Mutating a nanobody against an O-methyltransferase dimerisation domain protein

The target is a plant O-methyltransferase dimerisation domain-containing protein from Actinomycetes.

Target sequence: MSTATQTMEQHEIIWTLTNHVVVSRSVHVVAEFGVADHIDDEVVSVKQLASACAANPDALDRVLHLLAAHGIFERHADGYRHTEASRLLCTEHPRSMVPSPA

Starting nanobody, numbered sequentially along the chain: QVQLVESVGGLVQPGDSLRLSCAASGPTSRVKLVAWFRQVPGKEREFVSHINPRGNAIYADSVEGRFTISRDSAKRTVYLQMNTLAPEDTAAYYCAAITRLRGDLTEAEAWDSWGQGTLVTVSS

Structure prediction before any mutation:
Amino acid sequence: MSTATQTMEQHEIIWTLTNHVVVSRSVHVVAEFGVADHIDDEVVSVKQLASACAANPDALDRVLHLLAAHGIFERHADGYRHTEASRLLCTEHPRSMVPSPA
Amino acid sequence: QVQLVESVGGLVQPGDSLRLSCAASGPTSRVKLVAWFRQVPGKEREFVSHINPRGNAIYADSVEGRFTISRDSAKRTVYLQMNTLAPEDTAAYYCAAITRLRGDLTEAEAWDSWGQGTLVTVSS
Repeated sequence: MSTATQTMEQHEIIWTLTNHVVVSRSVHVVAEFGVADHIDDEVVSVKQLASACAANPDALDRVLHLLAAHGIFERHADGYRHTEASRLLCTEHPRSMVPSPA
Repeated sequence: QVQLVESVGGLVQPGDSLRLSCAASGPTSRVKLVAWFRQVPGKEREFVSHINPRGNAIYADSVEGRFTISRDSAKRTVYLQMNTLAPEDTAAYYCAAITRLRGDLTEAEAWDSWGQGTLVTVSS
């Protein structure tokens, strides 16, 4: 590893911790709004997801875009579809990581 | 096929409240959203509100603050509480359901199950 890499590693430690919090909060947002339950086996648009979840579409897109960079959902030009990881956020998945709605 | 039955509407005076219910039967576990639409004779069906299984709701601007959509999952029933009714709210009210997201959810064409409709008249 280069000297420039070591210097960036010091800054990246702080950035990584900050980013980890943002990614974790993004997973909680998706779970809270039940976004994963509205995605079937096809691509679903952000407009449709936001409407179905009563969420702000720009905010939802930013959350889904971030999660897709981490393999939670797959981003397409016309929306998002499931990955194996994002299916764990569906309420009815056998290994769901989201509590059933009240 | 999901079946939807609206409650009896009514004739009310301006400022009154009325609550409509929509009872769902059939394969209701696949329902993604339930909506209310309304139609004045000679006009297209107008979006009023929809609600998801978690209770999150969206309203048309014309009714927000006056109408409240809610649900009772045990009874498989969705309600529309209509407060501060005005003559402009006179319409046939329809319950609708969708099992797969498609199209624009504020347009009637996106919805694949419909009730028979119920008339609400607000006297002028």

All structures and binding effects here are computed, not measured, and may be mistaken.

Binder Asn52 hydrogen-bonds to the backbone of target Ala52, while binder Asn56 grazes target Phe33, Cys53 and Ala54. Is N52F+N56Y a gain or a loss for binding?

It is a predicted loss, so the starting design remains the reference. The mutant cannot be placed reliably; two bulky rings may crowd the site, but their effects cannot be separated.

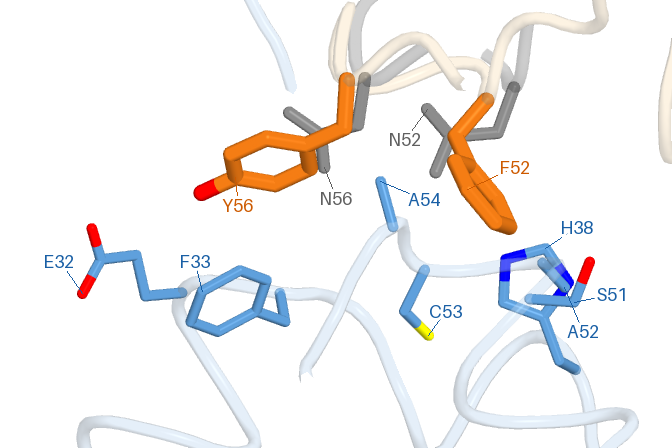
N52F+N56Y is overlaid on the earlier pose near target Phe33 and Ala52, with old side chains gray, new ones orange and target residues blue. Only one of the repeated predictions is pictured each time, with dashes for its possible hydrogen bonds; the text counts only contacts that most of the models share.

How does N56R, changing only that loosely engaged Asn56, compare with the reference?

It is predicted to outperform it by far and becomes the new reference. Arg56 lies against target Phe33 and Cys53 and hydrogen-bonds to the Cys53 and Ala54 backbone, probably because it reaches farther than asparagine. Binder Leu33 also gains contact with target His38, and binder Asn52 adds hydrogen bonds to target His38 and the Phe33 backbone.

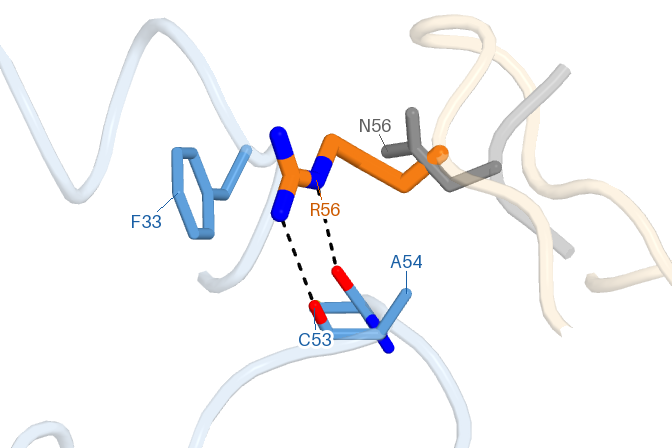
N56R is shown with target Phe33, Cys53 and Ala54.

Binder Arg100 now only brushes target Asp40 and Glu42. Would R100K be worth keeping?

Not especially; predicted binding barely changes, and Arg100 stays. Lys100 forms a salt bridge with target Glu42, but competition from water may leave little net benefit.

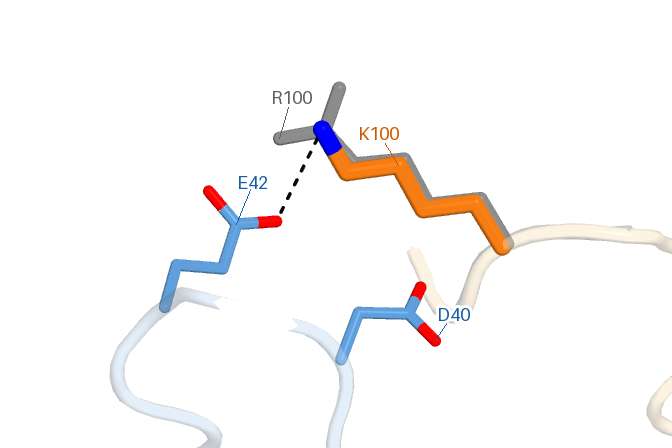
R100K is shown with target Asp40 and Glu42.

Binder Leu33 rests against target His38 and Ala52. How would you characterise the outcome of L33R?

Predicted binding is severely impaired. No dependable arrangement emerges, perhaps because a long, charged side chain fits poorly where leucine made nonpolar contact.

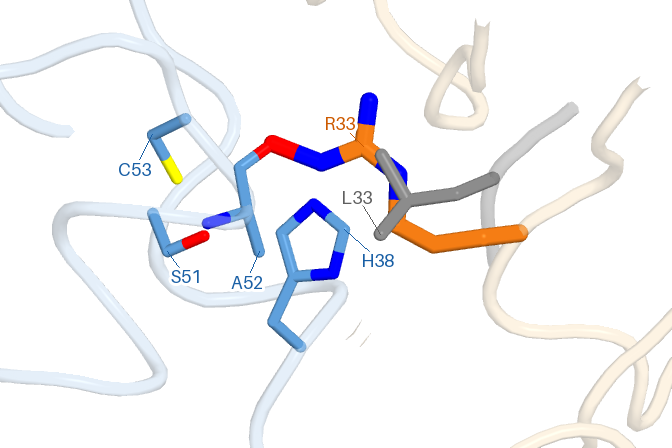
L33R is shown with target His38 and Ala52.

Binder Lys32 makes a salt bridge with target Asp40 and a hydrogen bond to the Asp37 backbone, while binder Arg56 holds target Phe33, Cys53 and Ala54. Is K32Y+R56F a gain or a loss?

It seems a large loss in the prediction, with the binding geometry left uncertain. Removing either set of polar contacts could be responsible.

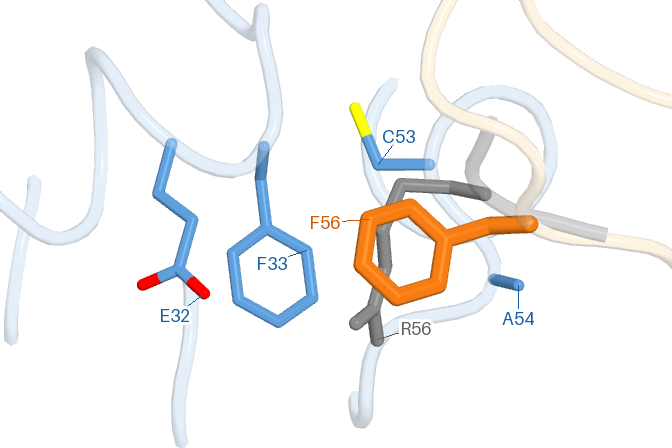
R56F is shown with target Glu32, Phe33, Cys53 and Ala54.

Binder Pro53 lightly touches target His38 and Pro101. How does K32S+P53M, which also replaces the lysine paired with target Asp40, compare with the reference?

It is expected to outperform it, and both mutations join N56R in the new reference. Ser32 only skims target Asp37 and His38, but Met53 packs against target Asp37, Thr91 and Glu92. Binder His50, Asn52 and framework Ser73 gain packing with target Ala52, His38 and Pro101, respectively. The broader contact plausibly outweighs the lost salt bridge, though neither mutation can be credited alone.

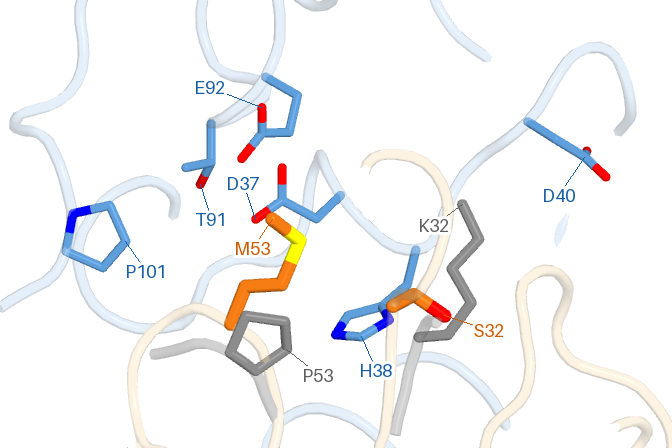
K32S+P53M is shown with target Asp37, Asp40, Thr91 and Glu92.

Binder Ser29 scarcely reaches target Glu92, and binder Arg56 bonds to the target backbone at Cys53 and Ala54. Would S29N+R56F be worth adopting?

No, predicted binding declines sharply. Asn29 meets target Glu92 as binder Met53 loses it, and Phe56 leans on target Glu32 and Phe33. The ring cannot reproduce arginine's hydrogen bonds, a likely part of the cost.

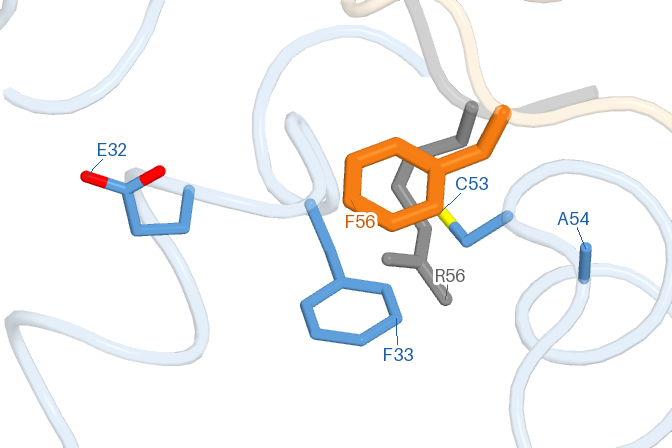
R56F is shown near target Glu32, Phe33 and Cys53.

Binder Ile58 sits against target Ser51 and Ala54, beside the backbone that Arg56 holds. What is the outcome of R56F+I58L?

Modelled binding is greatly impaired. Leu58 keeps isoleucine's partners, and Phe56 contacts target Glu32, Phe33 and Cys53 without hydrogen bonds. Binder Met53 also loses target Thr91 and Glu92. Every mutant carrying R56F so far fares poorly, suggesting that aromatic packing cannot replace arginine's bonds.

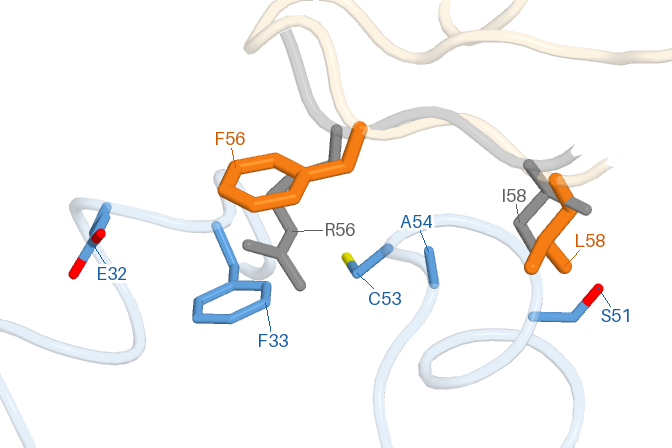
R56F+I58L is shown with target Phe33, Ser51, Cys53 and Ala54.

Binder Ser32 skims target Asp37 and His38, while binder Ile58 covers target Ser51 and Ala54. Is S32G+I58V a gain or a loss?

Seemingly neither; the prediction is a wash, and the reference stands. Gly32 has no lasting contact and Val58 retains only target Ala54, so both positions appear to tolerate some trimming.

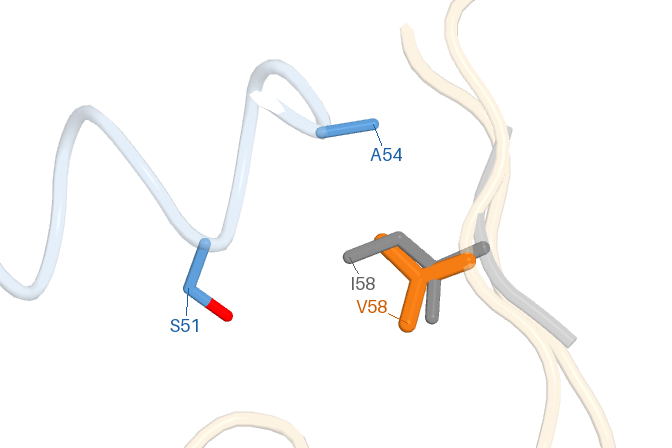
I58V is shown with target Ser51 and Ala54.

Binder Asn52 hydrogen-bonds to target His38 and to the backbone of target Phe33 and Ala52. How does N52E measure up?

It is predicted to fall far below the reference and has no trustworthy placement. Glutamate is longer, negatively charged and lacks the amide's hydrogen-bond donor, so it probably disrupts this network.

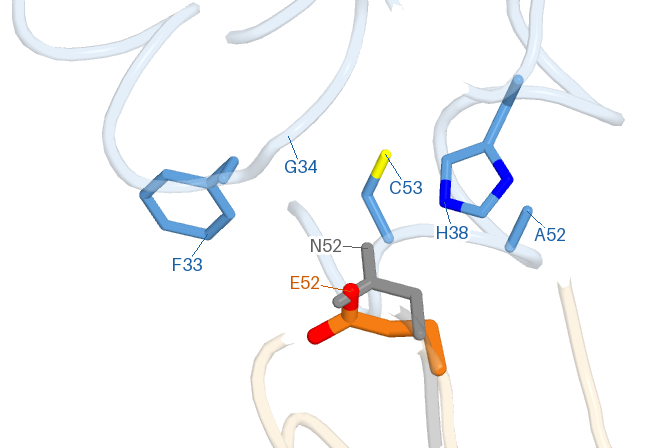
N52E is shown with target Phe33, His38 and Ala52.

Binder Leu33 and Leu101 both touch target His38 and Ala52, and Leu101 also reaches target Gln48 and Leu49. Would L33V+L101Y be worth keeping?

No, computed binding drops steeply. Val33 hardly reaches target His38, while Tyr101 hydrogen-bonds to it but loses target Leu49. Shortening one leucine and enlarging the other may spoil their shared fit.

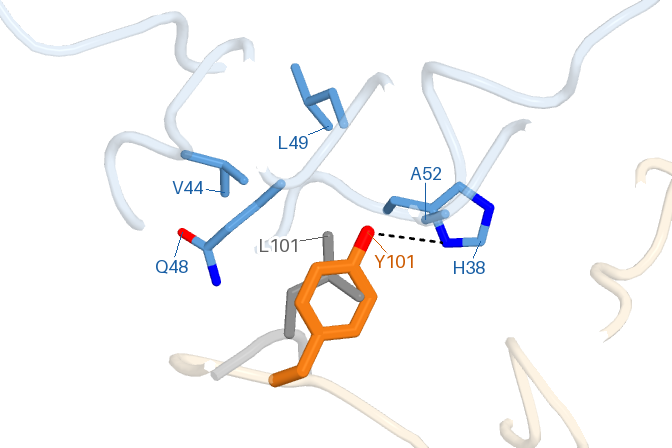
L101Y is shown with target His38, Gln48, Leu49 and Ala52.

Binder Arg54 lies across target Phe33 and Gly34 and hydrogen-bonds to target Thr91 and the Pro99 backbone. How would you characterise R54L?

Predicted binding is heavily impaired. Leu54 keeps only target Gly34, and binder Met53 and Ser73 lose contacts too. Arginine's length and polar tip apparently help secure this side of the interface.

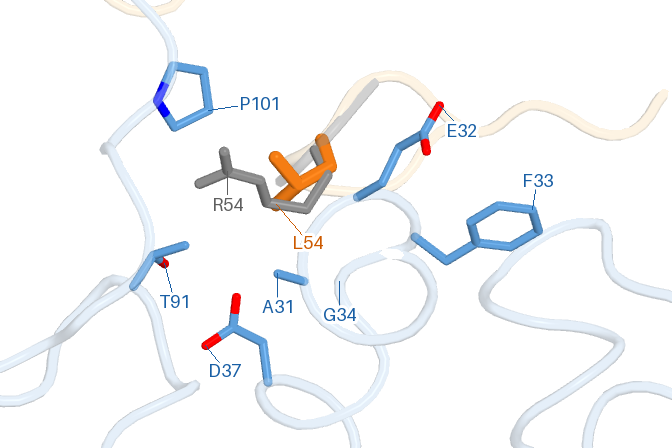
R54L is shown with target Phe33, Gly34 and Thr91.

Binder Ser32 grazes target Asp37 and His38, whereas binder Arg56 engages target Phe33, Cys53 and Ala54. Is S32G+R56T a gain or a loss?

A large loss is predicted, with no clear bound arrangement. Since S32G is tolerated alongside I58V, suspicion falls on threonine, which is probably too short to make arginine's bonds.

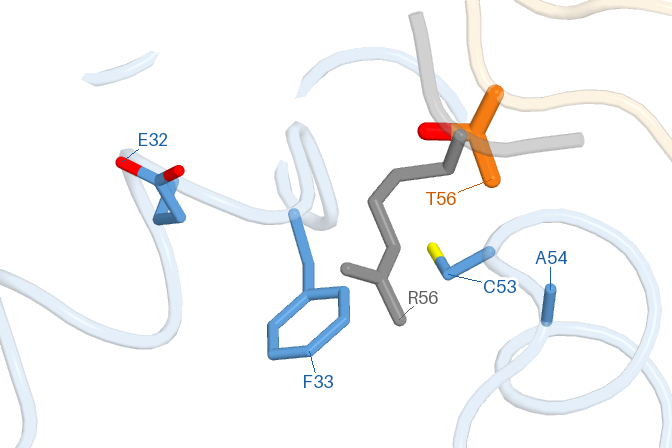
R56T is shown with target Phe33, Cys53 and Ala54.

Binder Leu101 nestles among target His38, Gln48, Leu49 and Ala52. How does L101Y alone compare with the reference?

It is expected to underperform it. Tyr101 gains a hydrogen bond to target His38 but gives up target Leu49 and Ala52, suggesting that nonpolar fit matters more here. The decline is milder than with L33V+L101Y, which implies that L33V adds harm in that pair.

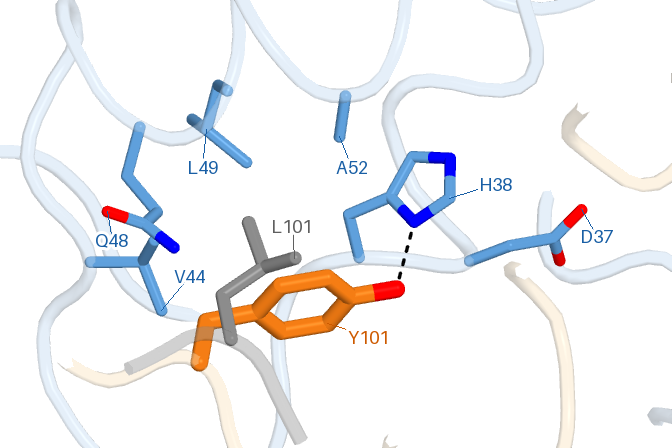
L101Y is shown amid target His38, Val44, Gln48, Leu49 and Ala52.

Binder Leu33 packs against target His38 and Ala52, and binder Asn52 hydrogen-bonds to both and to target Phe33. Would L33I+N52D be worth adopting?

No, predicted binding falls a long way, and the mutant cannot be positioned with confidence. Aspartate, like glutamate, lacks the amide donor, although isoleucine's different branching could also contribute.

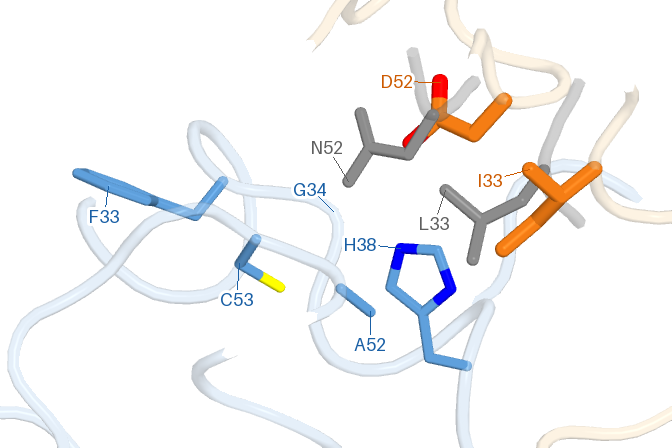
L33I+N52D is shown with target Phe33, His38 and Ala52.

What is the outcome of L33Q+L101W, which replaces both binder leucines that share target His38 and Ala52?

Computed binding is strongly impaired. With no reliable structure, contacts cannot explain why, though glutamine's polarity and tryptophan's bulk are both plausible causes.

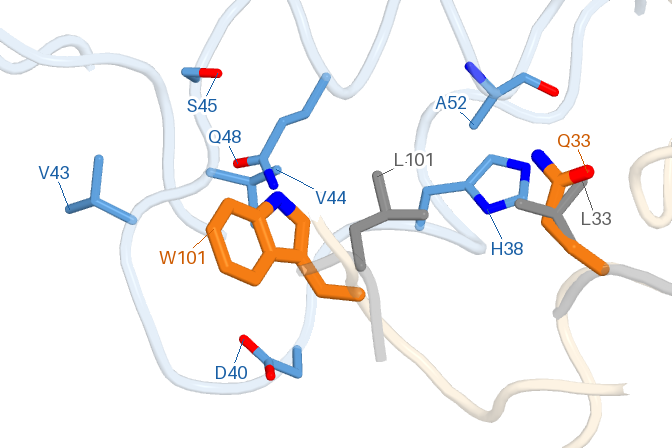
L33Q+L101W is overlaid on the earlier pose near target His38, Val44, Gln48 and Ala52.

The best design is K32S+P53M+N56R. It is predicted to bind far better than the start, with moderate confidence in its modelled interface.

Final sequence: QVQLVESVGGLVQPGDSLRLSCAASGPTSRVSLVAWFRQVPGKEREFVSHINMRGRAIYADSVEGRFTISRDSAKRTVYLQMNTLAPEDTAAYYCAAITRLRGDLTEAEAWDSWGQGTLVTVSS

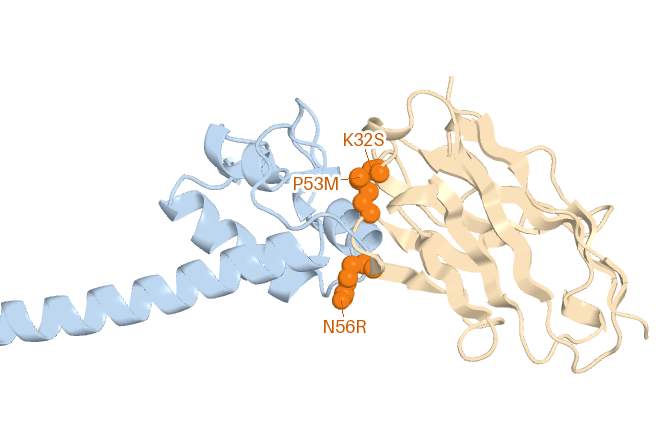
The final complex shows the target in pale blue, the binder in pale orange and the K32S+P53M+N56R side chains as orange spheres.

The predictions favor an interface centred on the binder's CDR2 loop, with side chains that donate hydrogen bonds to the target backbone. That means a neutral amide at Asn52, Arg54 reaching target Thr91 and Pro99, and Arg56 reaching target Cys53 and Ala54. They also favor binder Leu33 in CDR1 and Leu101 in CDR3 against target His38 and Ala52, and Met53, tested only together with Ser32, to extend the packing.

Binder positions 32, 58 and 100 appear more forgiving, and salt bridges to target Asp40 or Glu42 seem dispensable. The changes to avoid, on these predictions, are acidic residues at binder position 52, uncharged replacements for Arg54 or Arg56, a charged or shorter residue at 33, and aromatic bulk at 101.